The binder covered a largely hydrophobic surface of an HPr family phosphocarrier protein from an uncultured Blautia species, where an exposed β-strand edge lay alongside two helices. All structures and outcomes described here were computed, and none has been tested experimentally.

Target sequence: MISKHIKFNSVEEITEFVNMMSRQGYNADLSRGSFIVDAKSILGVIALGLGQIIRMDIYLDKQATAYDVEQTFTKYYA

Starting minibinder, 71 residues: EEYYRLVADDNGNLELVPAEPDEIDEYAIFDGKTYKIGAMIEDGYVYVSLVDEDGNVFPLKAFPLDDLLLQ

The predicted pose of the binder on its target:
Amino acid sequence: MISKHIKFNSVEEITEFVNMMSRQGYNADLSRGSFIVDAKSILGVIALGLGQIIRMDIYLDKQATAYDVEQTFTKYYA
Amino acid sequence: EEYYRLVADDNGNLELVPAEPDEIDEYAIFDGKTYKIGAMIEDGYVYVSLVDEDGNVFPLKAFPLDDLLLQ
């Protein structure tokens, strides 16, 4: 499991993130406080809100590495 | 009252697809309880809501539809 903090500043960024996450073979959860959503759920990620610090927990499959995650999602790191 | 779910095609284009509440497969956990996540479109806005297993609807956010279509 890889954990990072991320933040979105627009609905466009959320859409881009969810599309990228949906192309991956691995799964992730996004959370803020008691609110937890699937990172592949566009409506769920929108519900977390803009401008908030969000925790991303990524559950790697056998094909992906921590380096692959960094190359893909570093632009969203808070 | 119509429910929608948001889907992406292989190219990343977004579509709002009509859905019955039992067809919704997006979920959130809040305070240890699981909800479905739905969308409704009204007056040019998208309203994101949580739906519990009894069918109660809890509005969360509203966004202009154009914010989703700017992709």

The binder's third strand paired with the target's edge through backbone hydrogen bonds, from Ile29 to target Ile36 and from the adjoining loop residue Asp31 to target Ser34. Side chains from the binder's sheet covered target Phe35 and the helical residues Thr15, Ile42, Leu43, Ile46 and Ala47. Each mutant was made from, and compared with, the best design so far, called the reference.

## Leu6Arg and Ile37Leu

Leu6Arg in the first strand, combined with Ile37Leu in the fourth, left the ranking about where it was. The arginine gave up leucine's contact with target Leu43, kept Ile42, and hydrogen-bonded to target Ser22 and the Lys40 backbone. Binder Leu37 still met target Leu43 and also reached Gly44. Polar gains may have offset lost packing, and neither substitution was kept.

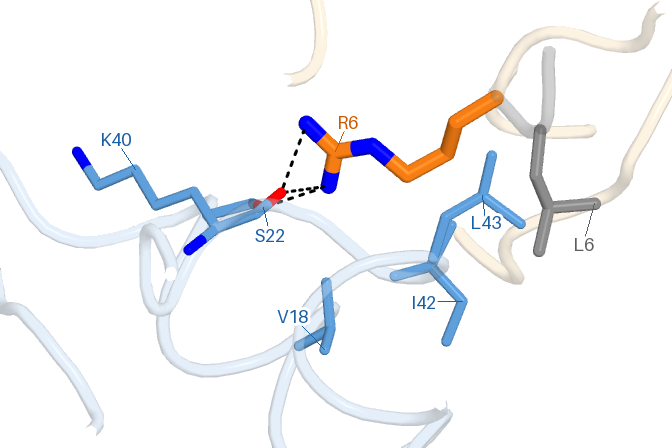
Leu6Arg near target Val18, Ser22, Lys40, Ile42 and Leu43, with the old side chain gray, the new one orange and target residues blue. The close-ups each come from a single predicted structure, whose polar contacts are dashed; the text goes by what most predictions agree on, which may be fewer bonds.

## Phe63Tyr

The Phe63Tyr mutant, altered in the sixth strand, was predicted to bind more tightly and became the reference. The ring stayed against target Ile46 and added a hydrogen bond to that residue's backbone, while binder Val48 gained contact with target Ala47. Adding a polar bond without sacrificing packing probably explained the advantage over phenylalanine.

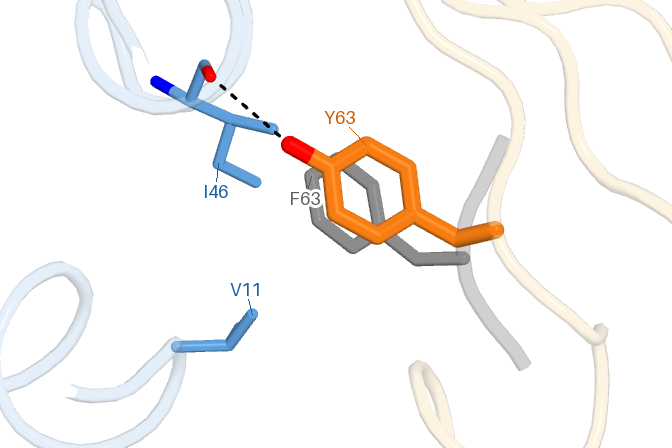
Phe63Tyr with target Val11 and Ile46.

## Asp31Glu

Asp31Glu made no appreciable difference to the prediction and was set aside. This loop position held target Ser34 through a bond between backbones, which the longer acid made equally well.

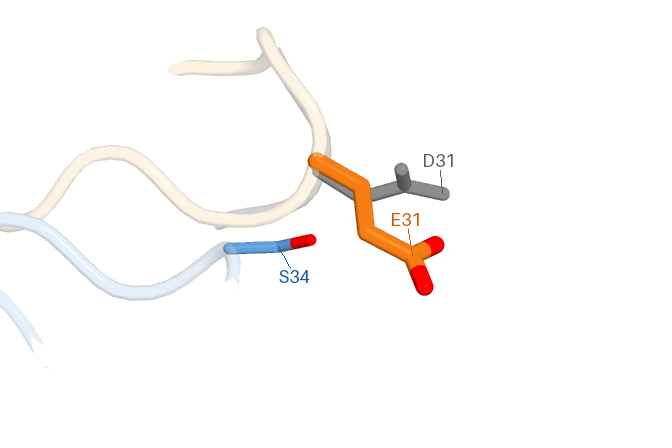
Asp31Glu beside target Ser34.

## Tyr27Phe

With Tyr27Phe in the third strand, the mutant ranked level with the reference, which stayed in place. Either ring only grazed target Val37 and Asp38, so the hydroxyl apparently contributed little to the interface.

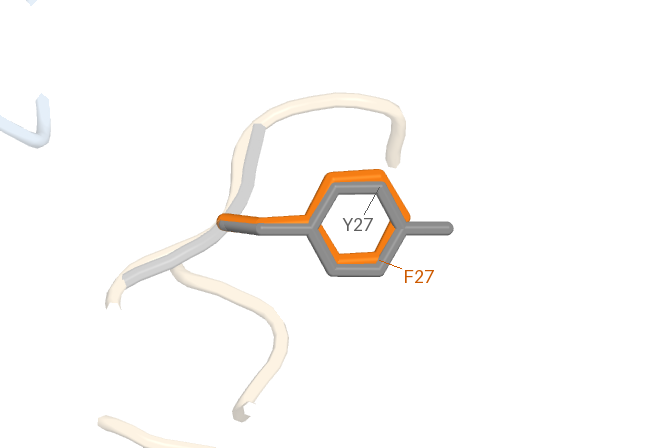
Tyr27Phe, with no target residue near enough to be drawn.

## Leu14Tyr and Phe30Leu

Leu14Tyr and Phe30Leu together came out ahead in the prediction, and both were carried forward. In the second strand, Leu14 had touched target Thr15, whereas tyrosine also reached Ile42 and Asn19, hydrogen-bonding to the latter. Binder Leu30 kept target Phe35 but let go of Ser34. New hydrogen bonds also joined the binder's Gly12 backbone to target Asn19 and its Asp31 to target Ser34, although binder Leu68 lost target Val11. The tyrosine's wider reach was a plausible cause, but neither substitution was tested alone.

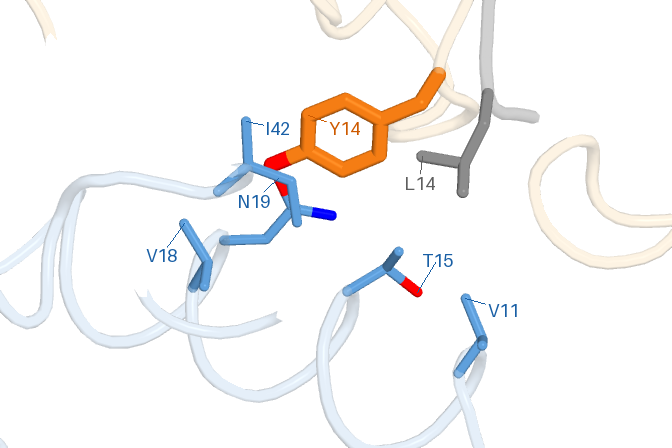
Leu14Tyr among target Val11, Thr15, Val18, Asn19 and Ile42.

## Ala28Gln

Ala28Gln ranked far lower and was discarded. The alanine methyl had rested against target Phe35 from within the pairing strand. The mutant could not be placed reliably on the target, suggesting that glutamine was too large for the space where the strands met.

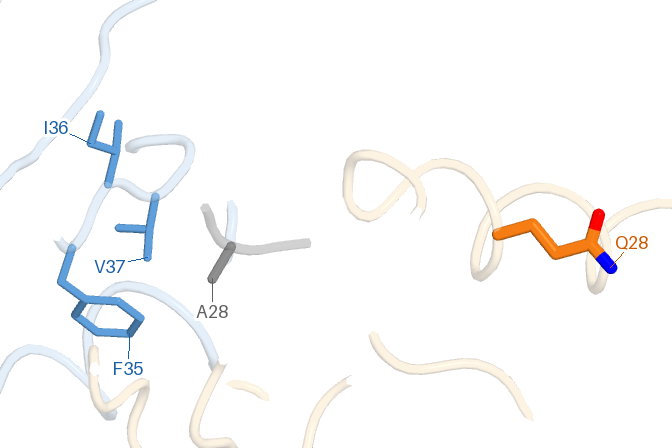
Ala28Gln, laid onto the earlier design's pose, with target Phe35, Ile36 and Val37.

## Asp31Gln

The predicted effect of Asp31Gln was neutral, so aspartate stayed. Glutamine preserved the backbone pairing with target Ser34 but dropped the additional hydrogen bond to it, which therefore seemed to be worth little.

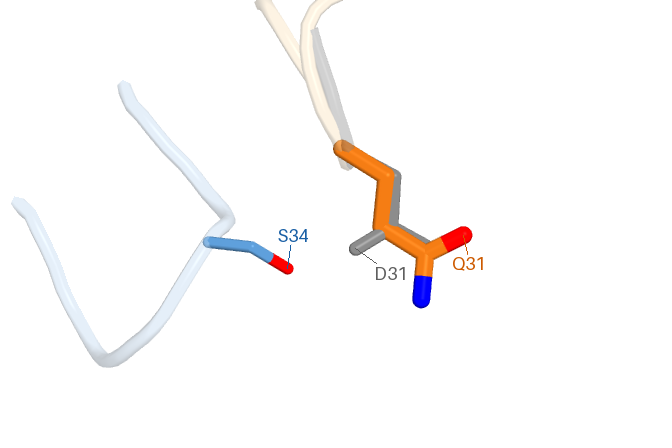
Asp31Gln beside target Ser34.

## Ala8Tyr and Ala28Gly

Pairing Ala8Tyr with Ala28Gly put the mutant behind in the prediction, and it was dropped. Tyr8, in the first strand, made fuller contact with target Asn19, but that residue lost its hydrogen bond to binder Gly12 and its packing with binder Tyr14. Gly28, lacking a methyl, scarcely reached target Phe35. Either disturbance could have been responsible, as could glycine's poor fit in a β-strand.

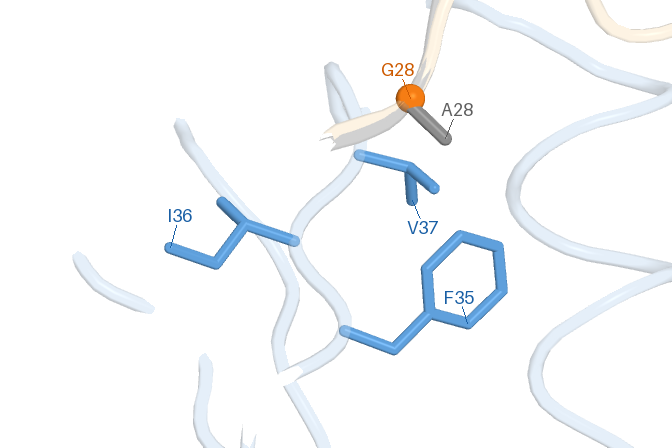
Ala28Gly opposite target Phe35, Ile36 and Val37.

## Ile29Val and Val48Ala

The mutant carrying Ile29Val and Val48Ala was inferior by the score and was not retained. Val29 kept the backbone bond to target Ile36, and Ala48, in the fifth strand, still touched target Ala47. Binder Tyr63 and Leu68 even gained contacts, with target Leu50 and Val11 respectively, so the contacts did not explain the decline.

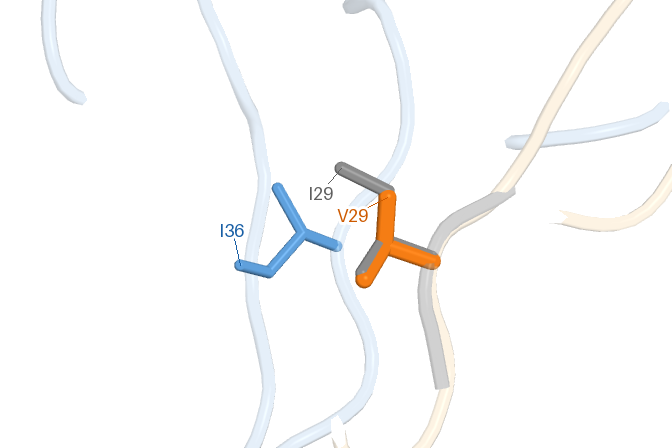
Ile29Val beside target Ile36.

## Leu30Val and Ile37Ser

Leu30Val with Ile37Ser had a strongly negative predicted effect, leaving the reference unchanged. Binder Leu30 and Ile37 had covered target Phe35 and Leu43 respectively, and no dependable complex emerged after their replacement. Shortening both side chains, and making one polar, probably removed too much hydrophobic cover.

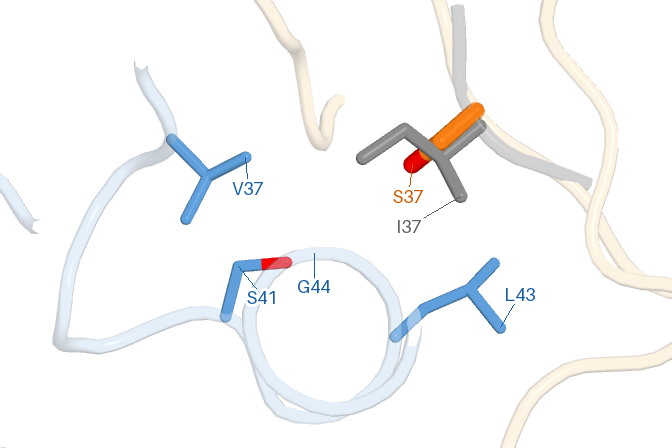
Ile37Ser with target Val37, Ser41, Leu43 and Gly44.

## Glu26Ile and Ile37Leu

Glu26Ile plus Ile37Leu gave a mutant predicted to bind much more weakly, and it was rejected. Glu26, in the third strand, had hydrogen-bonded to target Ser41 and the backbone of Ile42 and Leu43, where the start of a helix offered amide groups well suited to a carboxylate. Isoleucine kept only a nonpolar contact with Leu43, which binder Leu37 also still touched. Since Ile37Leu had been tolerated alongside Leu6Arg, the missing glutamate was the likelier cause.

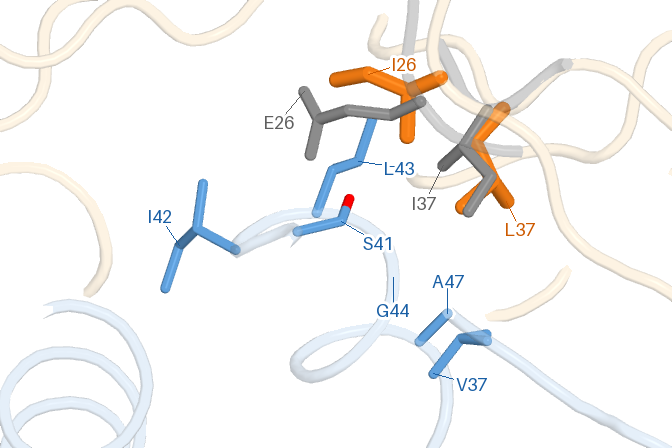
Glu26Ile and Ile37Leu with target Val37, Ser41, Ile42, Leu43, Gly44 and Ala47.

## Ala39Ser and Asp67Ser

Ala39Ser and Asp67Ser came out far behind, and neither was kept. Ser39, in the fourth strand, still lay against target Leu43, while position 67, in the binder's helix, only brushed target Val11 before and after. Binder Glu26 lost its bond to the target Ile42 backbone. A hydroxyl beside Leu43 may have been costly to bury, though the modest contact changes did not clearly account for so large a drop.

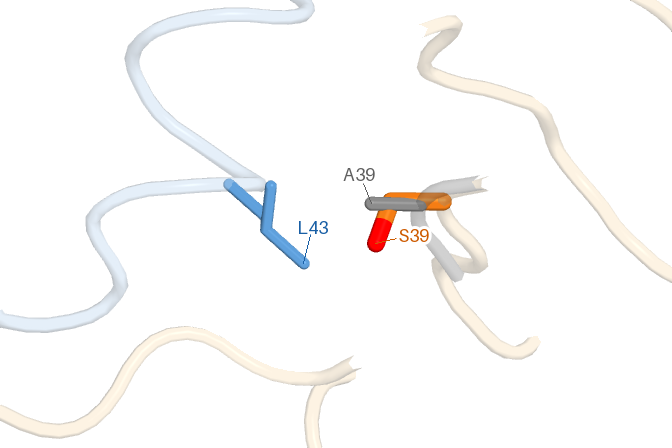
Ala39Ser beside target Leu43.

## Ala28Phe

Ala28Phe was far inferior by the score and was abandoned. Where alanine had fitted against target Phe35, the aromatic replacement yielded no trustworthy arrangement of the two chains. A polar and a hydrophobic replacement had now both fared badly, pointing to size as the problem.

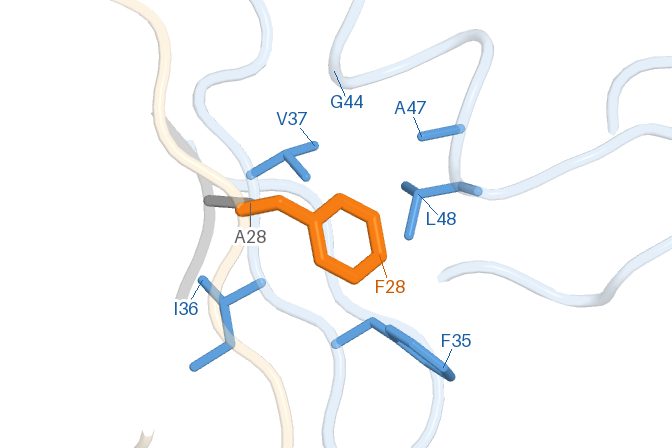
Ala28Phe among target Phe35, Ile36, Val37, Gly44, Ala47 and Leu48.

## Asp31Leu and Ala39Gly

Combining Asp31Leu with Ala39Gly sent the ranking far lower, and the reference stood. Asp31 had bonded to target Ser34 and Ala39 had touched target Leu43, but the mutant's placement was too uncertain to interpret. The earlier tolerance at position 31 cast suspicion on the glycine, although only polar replacements had been tried there before.

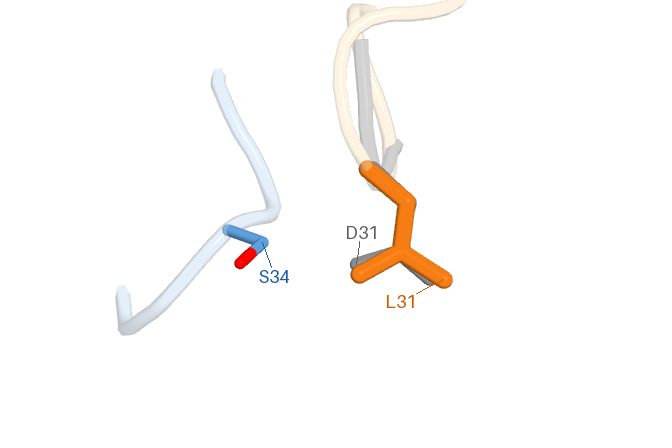
Asp31Leu beside target Ser34.

## Ile37Leu and Val48Thr

For Ile37Leu with Val48Thr the predicted effect was negative, and both were left out. Leu37 maintained contact with target Leu43, and Thr48 met target Ile46 and Ala47, but binder Leu50 lost target Phe35. That loss, or a threonine hydroxyl facing nonpolar side chains, may have caused the setback.

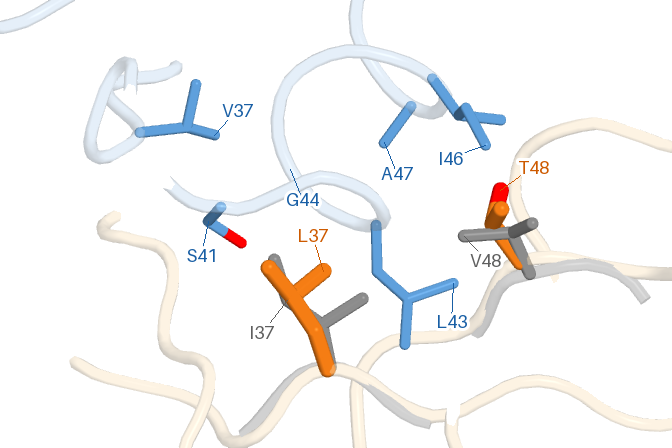
Ile37Leu and Val48Thr with target Val37, Ser41, Leu43, Gly44, Ile46 and Ala47.

## Lys61Gln

Lys61Gln, in the sixth strand, ranked higher and became the reference. Lysine had only skimmed target Ala47 and Gly49, whereas glutamine settled against both and hydrogen-bonded to the Ala47 backbone. Binder Tyr63 also gained target Leu50, and binder Leu68 regained target Val11. A neutral amide seemed to suit this helix end better than a long, charged side chain.

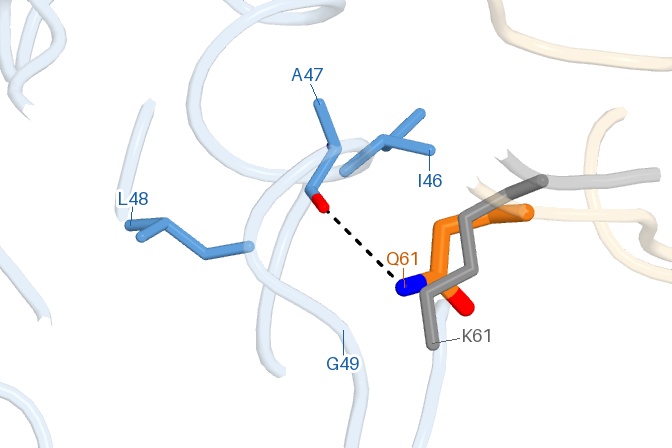
Lys61Gln with target Ile46, Ala47, Leu48 and Gly49.

## Ala8Val and Val48Ile

Much weaker binding was predicted for Ala8Val with Val48Ile, so neither was adopted. Position 8 remained at the fringe of target Asn19, and Ile48 touched target Ile46 and Ala47 as valine had. Nearby, binder Leu60 lost target Phe35 and binder Gln61 lost its packing against target Ala47. The extra bulk at position 48 may have displaced those neighbours, though its effect was not isolated.

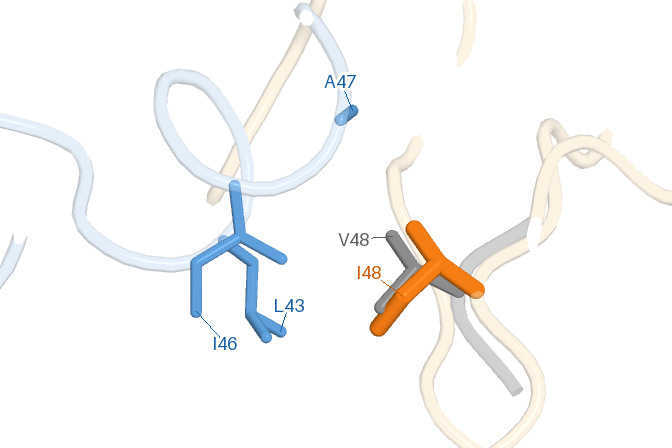
Val48Ile facing target Leu43, Ile46 and Ala47.

## Leu60Val and Tyr63Ile

Leu60Val and Tyr63Ile, both in the sixth strand, came out far ahead in the prediction and entered the reference. Position 60 switched from target Phe35 to Ala47. Ile63 kept target Val11 and Ile46 but gave up target Leu50 and the hydrogen bond to the Ile46 backbone. Binder Gln61 lost its own hydrogen bond while gaining contact with target Ile46, and binder Asp67 reached target Val11.

Those two hydrogen bonds were evidently dispensable in this setting. Compact β-branched residues favor strands and may have let the sheet sit better against the target, but the credit could not be divided between them.

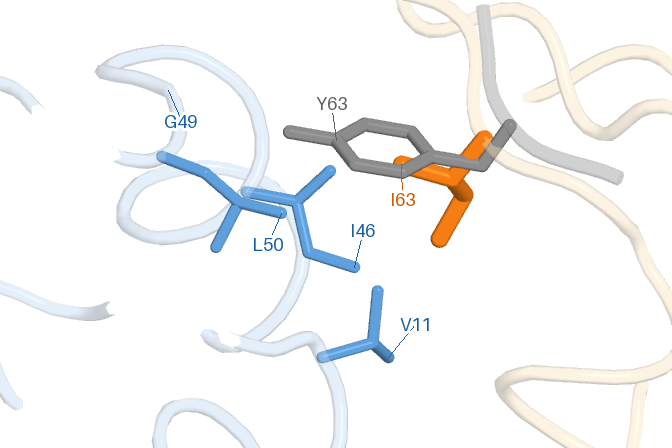
Tyr63Ile with target Val11, Ile46, Gly49 and Leu50.

## Ile29Phe and Ile37Met

The mutant with Ile29Phe and Ile37Met ranked far lower and was not kept. Ile29 had paired with target Ile36 and Ile37 had covered target Leu43, but no credible docking was found for the mutant. Replacing two β-branched residues may have unsettled the sheet or its fit, although there were no reliable contacts to confirm this.

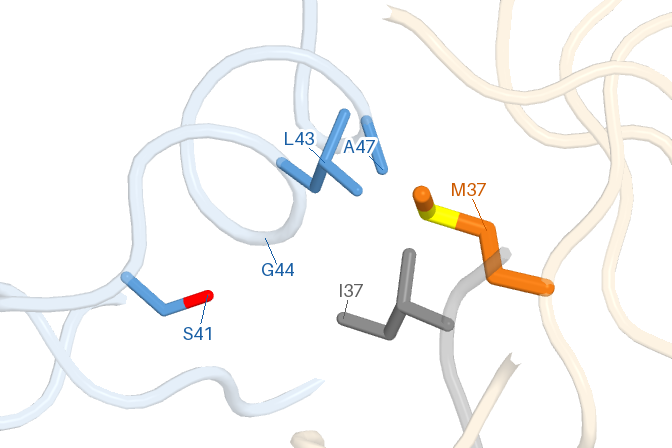
Ile37Met with target Ser41, Leu43, Gly44 and Ala47.

## The final design and the target's preferences

The best design was the Leu60Val and Tyr63Ile mutant, which differed from the start by Leu14Tyr, Phe30Leu, Leu60Val, Lys61Gln and Phe63Ile. It ranked far above the starting design, and its interface was predicted with confidence.

Final sequence: EEYYRLVADDNGNYELVPAEPDEIDEYAILDGKTYKIGAMIEDGYVYVSLVDEDGNVFPVQAIPLDDLLLQ

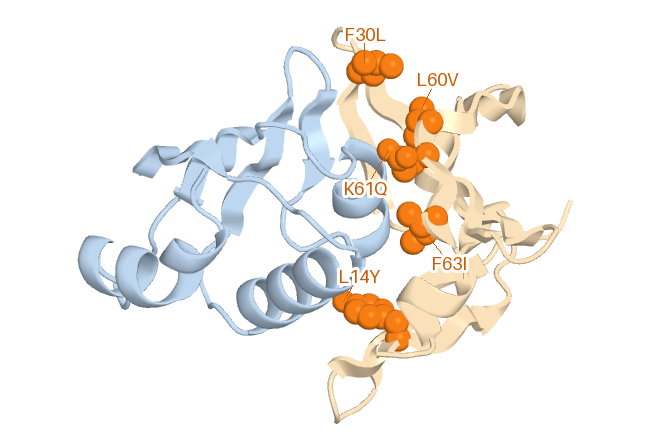
The whole final complex, with the target pale blue, the binder pale orange and side chains that differ from the start as orange spheres.

The predictions favored a binder that paired with the target's strand edge through the backbone at positions 29 and 31, the latter accepting aspartate, glutamate or glutamine. Around that pairing they favored closely fitted nonpolar side chains: binder Ala28, Leu30 and Leu50 against target Phe35, binder Ile37 and Ala39 against target Leu43, and binder Val48, Val60 and Ile63 over target Ile46 and Ala47.

The preferred polar groups lay around this patch. Binder Glu26 capped the target helix beside Ser41, binder Tyr14 combined packing with a hydrogen bond to target Asn19, and glutamine outranked lysine at binder position 61.

The clearest thing to avoid was bulk at binder position 28. Less certainly, because the evidence came from paired substitutions, the predictions also disfavored removing the Glu26 carboxylate, placing glycine at 28 or 39, introducing hydroxyls at 37, 39 or 48, and making Val48 either larger or smaller.